Engineer: The target is the bacterial addiction module toxin RelE: MDWRVVYFREASGRSPVETFIDGLAIEEKVEITVGIDMLRSHGISLGRPWVAPLGKGLWELRIRSRRQLRILYFLHTEKTFVLLHGFVKKTREVPQSEIQIAARRMKQYLGR

The starting nanobody, numbered sequentially along its chain, is: EVQLVESGGGLVQAGGSLRLSCVASGITIENNALAWYRQPPGNERDWVATIIKSGTYYADSVKGRFTVSRDNAKNTLYLQMNSLEPEDTATYYCWDFLYQIWGQGTLVTVSS

Structure prediction before any mutation:
Amino acid sequence: MDWRVVYFREASGRSPVETFIDGLAIEEKVEITVGIDMLRSHGISLGRPWVAPLGKGLWELRIRSRRQLRILYFLHTEKTFVLLHGFVKKTREVPQSEIQIAARRMKQYLGR
Amino acid sequence: EVQLVESGGGLVQAGGSLRLSCVASGITIENNALAWYRQPPGNERDWVATIIKSGTYYADSVKGRFTVSRDNAKNTLYLQMNSLEPEDTATYYCWDFLYQIWGQGTLVTVSS
């Protein structure tokens, strides 16, 4: 049975991750779709180099493309991954500012 | 030993068709995300098509002419190439996203 993947949505109904994906080139959109499908199919069995922990329940999904794409997410109850934040990684490490965005959204999701 | 082996390449006249095969050994490709890429002479490797559990995706340059498919029983990925053009001349590679492996490639030459 597949794992669930849901997108964090703001009060407006807009998903920041969907907005990020919509702005990508077609090859990058397909590659992110592959990454999300792998999460859905393999769940917590999906390991390096595809995913890595960032601490405090946050994870990064790594999409290898012309650019280094990242989707930050967490595992919620009931076998559900919640996609919080997407960005192009331009440094060796995930910038703290990107982690803070994801952490804020995780807190918002859990308070709902 | 884990391998992907492409075959079916060759010389074909413009307007013709070829079917490429990629046979996997040492792994099972059922439900894996798989792709075809091609490298034209003197150029970078370009994305062609991707198949995942839920669908297929194509580069604009091949859409409507190429079809990606798989046969899980034969552990084989296919690329059906129709209405071939000289610009399709390239070495074609298969790629498994989960195991992150390339095949050795099969050369397709399309003459005018």
């Amino acid at each position: 049975m597949d794992w669930r993947v849901v997108y964090f949505r703001e009060a407006s109904g807009r998903s920041p991750v969907e907005t990020f994906i919509d702005g990508l080139a077609i090859e990058e959109k397909v590659e992110i779709t592959v990454g999300i499908d792998m999460l859905r199919s393999h769940g917590i069995s999906l390991g390096r180099p595809w995913v890595a922990p960032l601490g405090k329940g946050l994870w990064e999904l790594r999409i290898r493309s012309r650019r280094q794409l990242r989707i930050l997410y967490f595992l919620h109850t009931e076998k559900t991954f919640v996609l919080l934040h997407g960005f192009v990684k331009k440094t060796r490490e995930v910038p703290q500012s990107e982690i803070q965005i994801a952490a804020r959204r995780m807190k918002q999701y859990l308070g709902r | 030993e884990v391998q992907l082996v492409e075959s079916g390449g060759g010389l074909v006249q413009a307007g013709g068709s070829l079917r490429l095969s990629c046979v996997a050994s040492g792994i099972t490709i059922e439900n894996n995300a798989l792709a075809w890429y091609r490298q034209p002479p003197g150029n970078e490797r370009d994305w062609v098509a991707t198949i995942i559990k839920s669908g297929t995706y194509y580069a604009d340059s091949v859409k409507g002419r190429f079809t990606v498919s798989r046969d899980n029983a034969k552990n084989t990925l296919y690329l059906q190439m129709n209405s071939l053009e000289p610009e399709d001349t390239a070495t074609y590679y298969c790629w498994d996203f989960l195991y992150q492996i390339w095949g050795q490639g099969t050369l397709v030459t399309v003459s005018s």

Analyst: All structures and binding effects here are computed rather than measured, and could be mistaken.

Engineer: How does isoleucine 52 to proline, in the binder's CDR2, alter recognition of the target?

Analyst: Predicted recognition worsens, so the parent sequence, our best so far, stays. Ile52 rests against the target's Asp37, whereas the variant has no reliable docking position. Proline restricts the backbone and lacks an amide hydrogen, which may distort the loop.

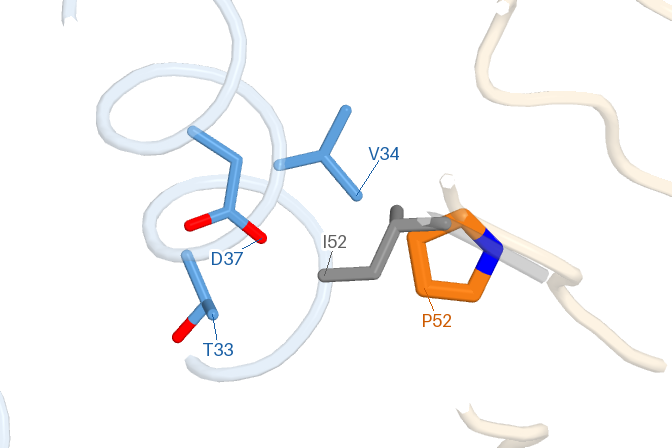
Isoleucine 52 to proline near the target's Thr33, Val34 and Asp37, with old side chains gray, new ones orange and target residues blue. Dashes in these pictures mark polar contacts in a single prediction; the text goes by what most predictions agree on, which may be fewer bonds.

Engineer: Is the variant with threonine 50 to glutamine in CDR2 and phenylalanine 97 to tryptophan in CDR3 the better binder?

Analyst: No, it is predicted worse. In the parent, Thr50 meets the target's Val30, and Phe97 its Val34 and Trp50. The variant's placement is uncertain. Both new side chains are larger and could crowd the interface, but their effects can't be separated.

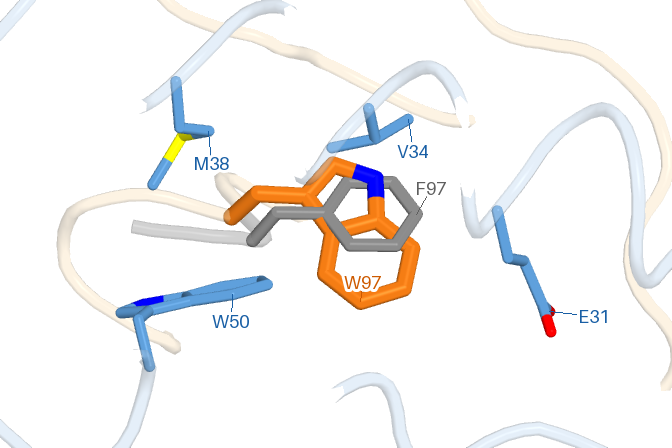
Phenylalanine 97 to tryptophan, with the target's Glu31, Val34, Met38 and Trp50.

Engineer: Is tryptophan 95 to tyrosine, at the base of CDR3, better, worse or the same as the parent sequence?

Analyst: Better, by prediction, and it becomes the parent. Neither residue touches the target consistently, and the binder's Lys53 even loses its salt bridge to the target's Asp2. The contacts don't explain the gain; perhaps the smaller ring supports the loop differently.

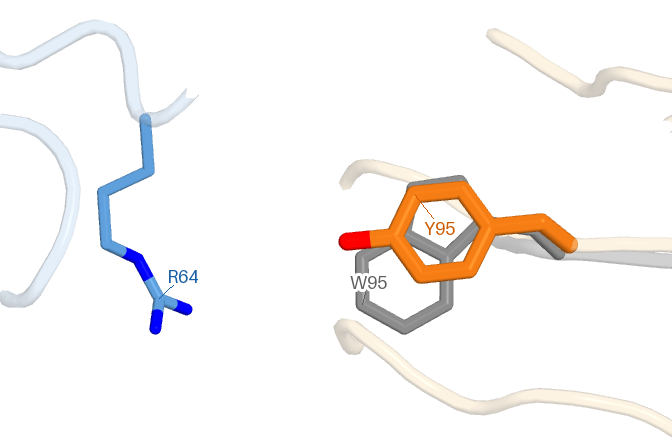
Tryptophan 95 to tyrosine, with the target's Arg64.

Engineer: Do serine 54 to aspartate, phenylalanine 97 to histidine and leucine 98 to isoleucine together cost us any binding?

Analyst: Yes, a large loss is predicted, and we keep the parent. Ser54 in CDR2 has no lasting contact, but Phe97 covers the target's Val34, Met38 and Trp50, and Leu98 also meets Met38. The variant can't be placed reliably. Polar histidine may suit this greasy patch poorly, though any of the substitutions could contribute.

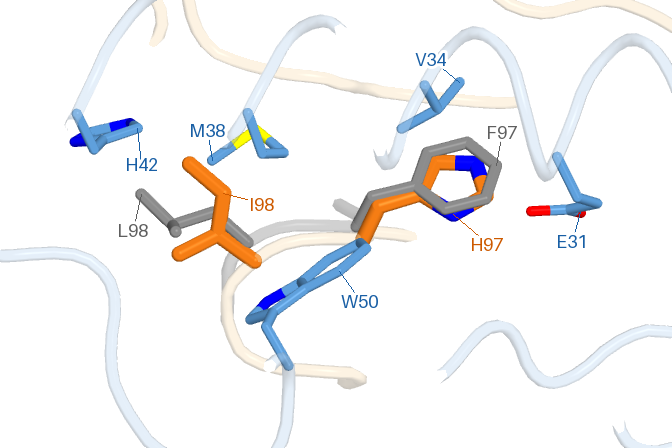
Phenylalanine 97 to histidine and leucine 98 to isoleucine, with the target's Glu31, Val34, Met38, His42 and Trp50.

Engineer: Does the variant with glutamate 30 to serine in CDR1 and glutamine 100 to arginine in CDR3 lose affinity?

Analyst: Yes, predicted affinity falls. Position 30 makes no stable contact either way. Gln100 lies against the target's Trp50 and hydrogen-bonds to its Arg64, while Arg100 meets Pro49 and brings a positive charge close to Arg64. The binder's Ala33, Trp47 and Thr50 also lose their helix contacts. Repulsion plausibly outweighs a restored Asp2 salt bridge and a new backbone hydrogen bond to Trp50.

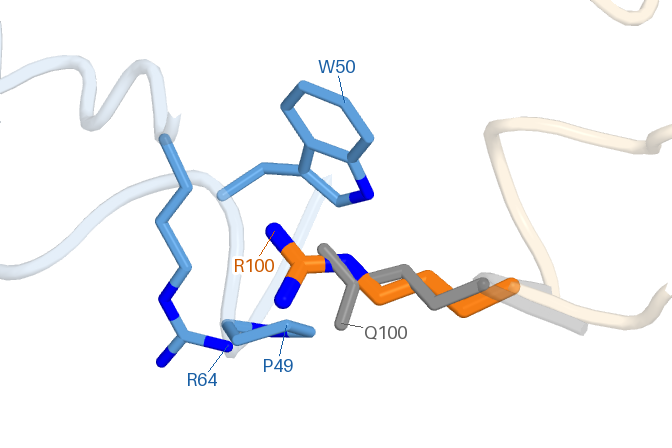
Glutamine 100 to arginine, with the target's Pro49, Trp50 and Arg64.

Engineer: Is phenylalanine 97 to tyrosine with leucine 98 to phenylalanine worth pursuing?

Analyst: Yes, it is predicted to bind better, and both carry forward. Tyr97 keeps the target's Val34 but gives up Met38 and Trp50. Phe98 retains Met38, reaches His42 and hydrogen-bonds to Trp50 through its backbone. A ring at 98 may fill this surface more fully, although the gain belongs to the pair.

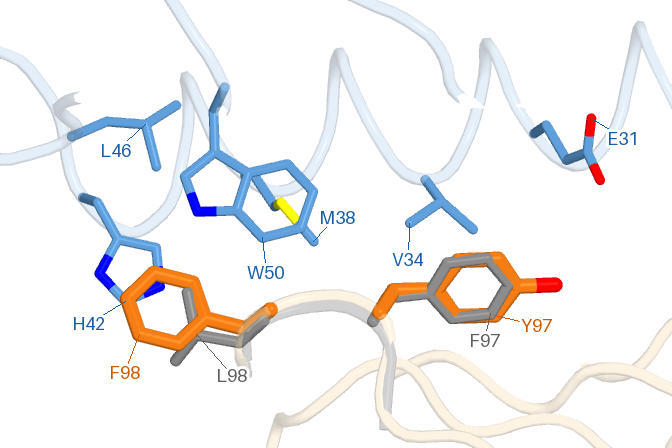
Leucine 98 to phenylalanine and phenylalanine 97 to tyrosine, with the target's Val34, Met38, His42 and Trp50 among the residues drawn.

Engineer: How do threonine 50 to asparagine and tyrosine 97 to phenylalanine alter recognition?

Analyst: Predicted recognition worsens sharply. The parent's Thr50 and Tyr97 touch the target's Val30 and Val34 respectively, while the variant finds no dependable fit. Earlier designs accommodate Phe97, so suspicion falls on replacing threonine's methyl-bearing side chain with an amide beside Val30. That substitution isn't isolated, however.

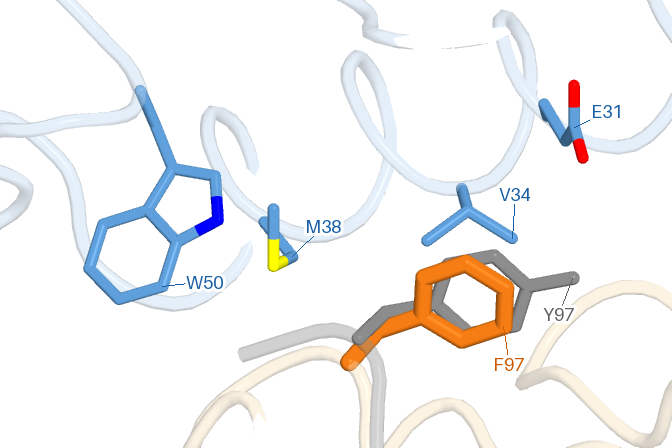
Tyrosine 97 to phenylalanine, with the target's Glu31, Val34, Met38 and Trp50.

Engineer: Is the variant with asparagine 32 to isoleucine, isoleucine 52 to leucine and glutamine 100 to methionine the better binder?

Analyst: Yes, predicted better, so it is the new parent. Position 32 in CDR1 has no persistent contact before or after. Ile52 only grazes the target's Thr33 and Val34, whereas Leu52 settles against Thr33. Met100 keeps Trp50 and lies along Arg64, which suits a flexible, uncharged chain. Improved nonpolar contact may outweigh the hydrogen bonds lost from the binder's Tyr37 to Glu31 and from its Phe98 backbone to Trp50.

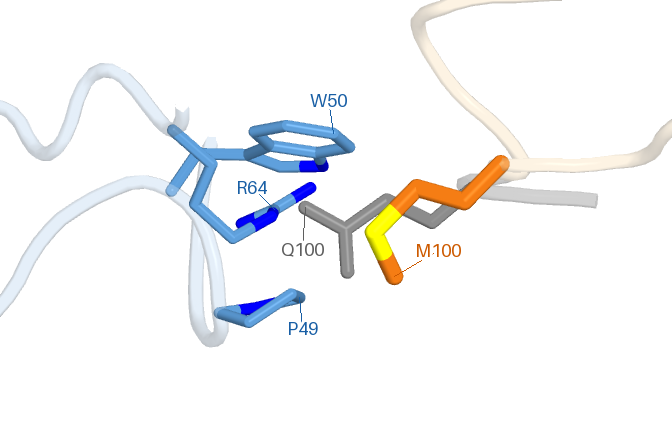
Glutamine 100 to methionine, with the target's Pro49, Trp50 and Arg64.

Engineer: Is phenylalanine 98 to tryptophan better, worse or the same as the parent sequence?

Analyst: Worse, in the prediction. Phe98 now contacts the target's Met38, His42 and Trp50. Tryptophan keeps those and adds Leu46, and the binder's Glu44 gains a salt bridge to Arg66. The contacts don't account for the loss, though the bulkier ring might fit with some strain.

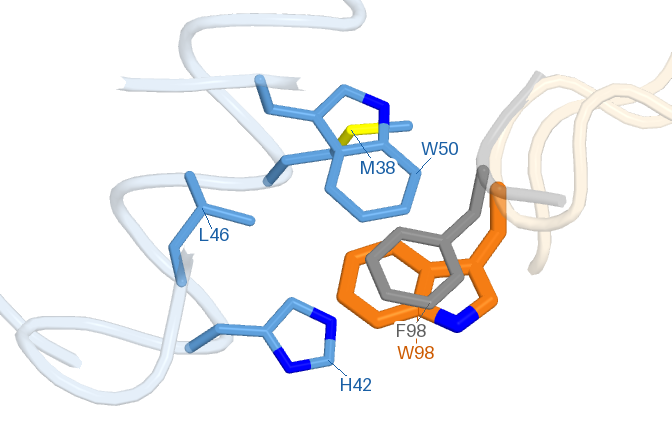
Phenylalanine 98 to tryptophan, with the target's Met38, His42, Leu46 and Trp50.

Engineer: Does methionine 100 to isoleucine cost us anything?

Analyst: No, predicted binding holds about level, and Met100 stays. Isoleucine loses the target's Arg64 but keeps Trp50, suggesting that nonpolar contact with Trp50 matters more.

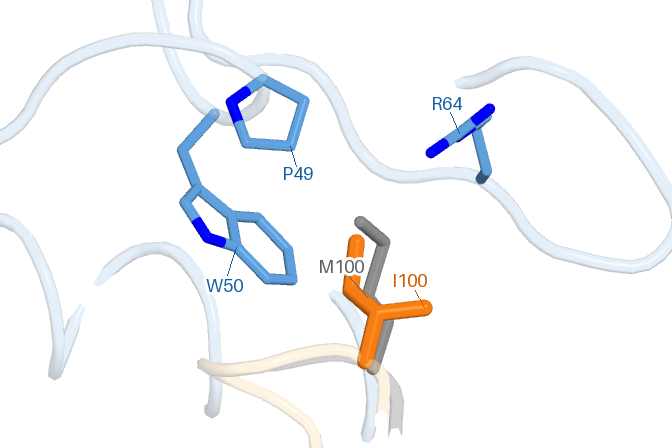
Methionine 100 to isoleucine, with the target's Pro49, Trp50 and Arg64.

Engineer: Does the phenylalanine 98 to leucine variant lose affinity?

Analyst: Yes, it is predicted to. Leucine keeps the target's Met38 but no longer lies against His42 or Trp50, and the binder's Met100 leaves Trp50 too. Tyr97 picks up Trp50, and the hydrogen bonds to Trp50 and Glu31 return, apparently without making up for the ring. This isolated reversal supports a real role for Phe98.

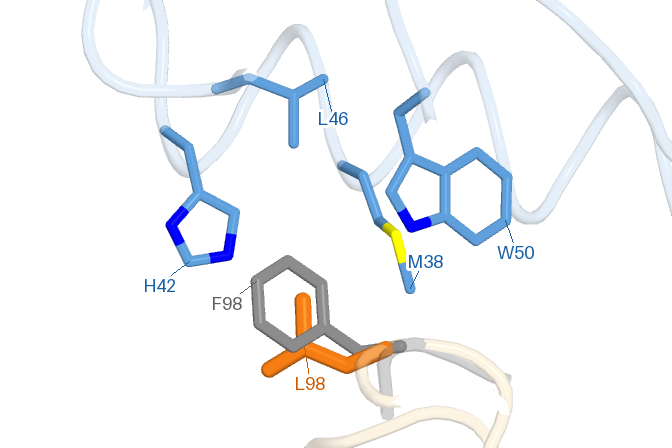
Phenylalanine 98 to leucine, with the target's Met38, His42, Leu46 and Trp50.

Engineer: Is leucine 52 to asparagine worth pursuing?

Analyst: No, it is expected to bind worse. Leucine sits against the target's Thr33, while asparagine only brushes Thr33, Val34 and Asp37. A polar amide probably covers this part of the helix less well. The binder's Glu44 again pairs with Arg66, without rescuing the result.

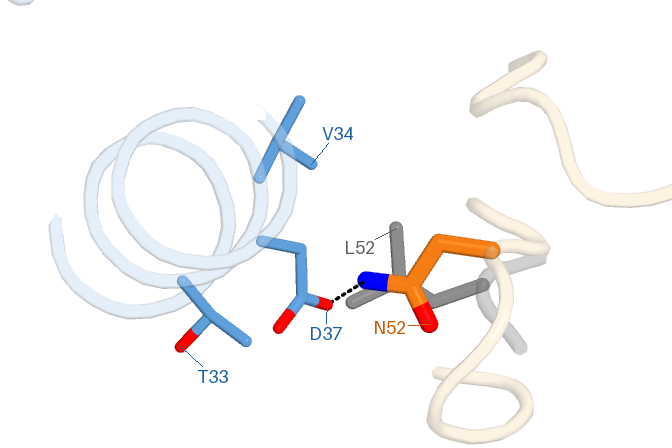
Leucine 52 to asparagine, with the target's Thr33, Val34 and Asp37.

Engineer: How do tyrosine 97 to valine, phenylalanine 98 to isoleucine and tyrosine 99 to phenylalanine alter recognition?

Analyst: Predicted recognition becomes far worse. In the parent, Tyr97 and Phe98 span the target's Val34, Met38, His42 and Trp50, while Tyr99 has no regular partner. The variant has no trustworthy bound arrangement. Swapping both contacting rings for smaller, branched side chains likely leaves that surface poorly filled.

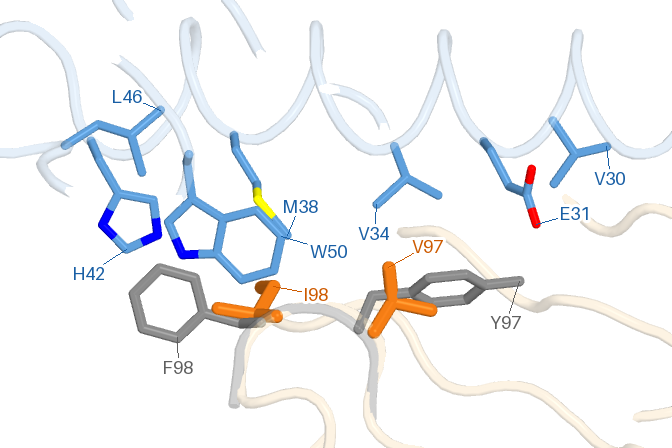
Phenylalanine 98 to isoleucine and tyrosine 97 to valine, overlaid on the parent's pose, with target residues including Val34, Met38, His42 and Trp50.

Engineer: Is the phenylalanine 98 to threonine variant the better binder?

Analyst: No, it is predicted to be much worse. Threonine loses the target's His42 and only skims Met38 and Trp50, although the binder's Tyr37 regains its hydrogen bond to Glu31. A short, polar side chain seems unable to stand in for the ring.

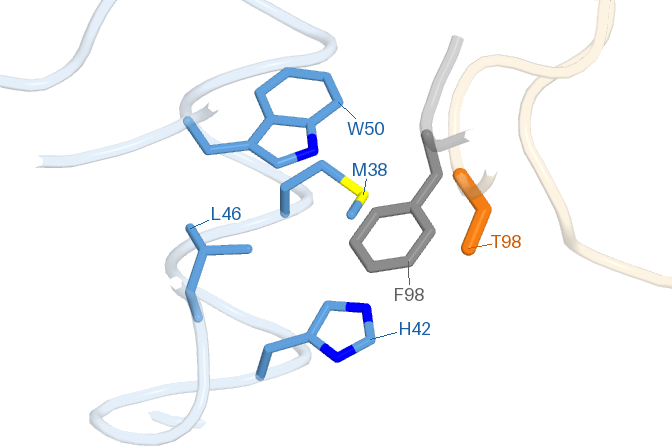
Phenylalanine 98 to threonine, with the target's Met38, His42, Leu46 and Trp50.

Engineer: Is glycine 55 to asparagine, in CDR2, better, worse or the same as the parent sequence?

Analyst: It is predicted better, and we carry it forward. Neither residue engages the target steadily. However, the binder's Leu52 now reaches the target's Asp37, Lys53 forms a salt bridge with that aspartate, and the Phe98 backbone again hydrogen-bonds to Trp50. Asparagine tolerates many turn shapes that glycine adopts while being less flexible, so it may steady the loop.

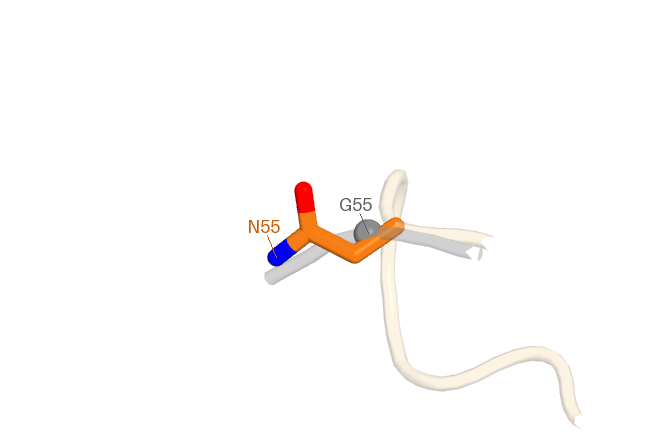
Glycine 55 to asparagine, with no target residue near enough to draw.

Engineer: Does threonine 28 to asparagine, in CDR1, cost us anything?

Analyst: No, computed binding is about the same, and Thr28 stays. Neither side chain has a lasting target contact, which fits a neutral polar exchange.

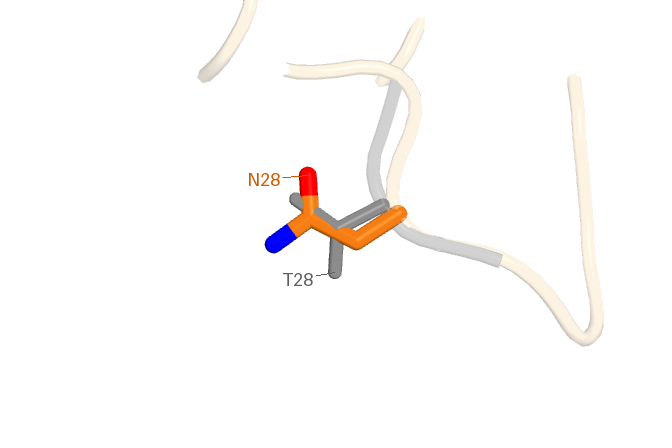
Threonine 28 to asparagine, with no target residue within drawing range.

Engineer: Which design is best overall?

Analyst: The one carrying Ile32, Leu52, Asn55, Tyr95, Tyr97, Phe98 and Met100. It is predicted to bind far better than the start, with a confidently modelled interface.

Its sequence is: EVQLVESGGGLVQAGGSLRLSCVASGITIENIALAWYRQPPGNERDWVATILKSNTYYADSVKGRFTVSRDNAKNTLYLQMNSLEPEDTATYYCYDYFYMIWGQGTLVTVSS

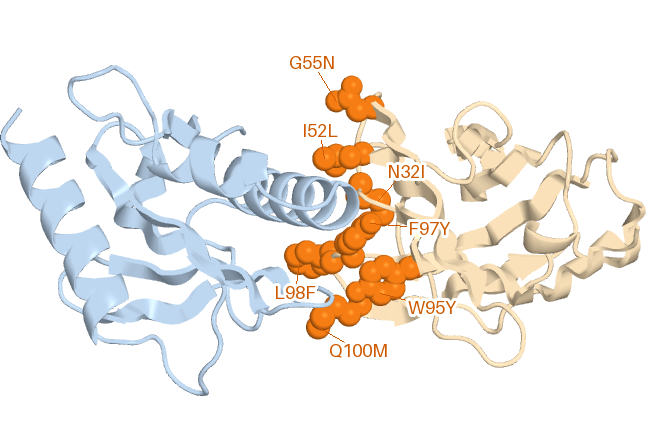
The whole final complex, with the target pale blue, the binder pale orange and side chains that differ from the start as orange spheres.

Engineer: What does this target want from a binder?

Analyst: The predictions favor largely nonpolar coverage of its helix and the neighboring Trp50 loop. The clearest preference is phenylalanine at binder position 98, against the target's Met38, His42 and Trp50; tryptophan, leucine and threonine all fare worse. They also favor an aromatic ring at 97 over Val34, methionine or isoleucine at 100 beside Trp50, and an aliphatic residue such as leucine at 52.

The binder's Trp47, Thr50 and Tyr57 cover the target's Val30, and its Ala33 meets Val34. Polar support comes from Lys53 pairing with the target's Asp37 and Tyr37 hydrogen-bonding to its Glu27. Asn55 and Tyr95 appear to help indirectly.

The predictions argue against proline or asparagine at 52 and small side chains at 98. More tentatively, since these come with other substitutions, they disfavor amides at 50, histidine, valine or tryptophan at 97, and positive charge at 100 near the target's Arg64.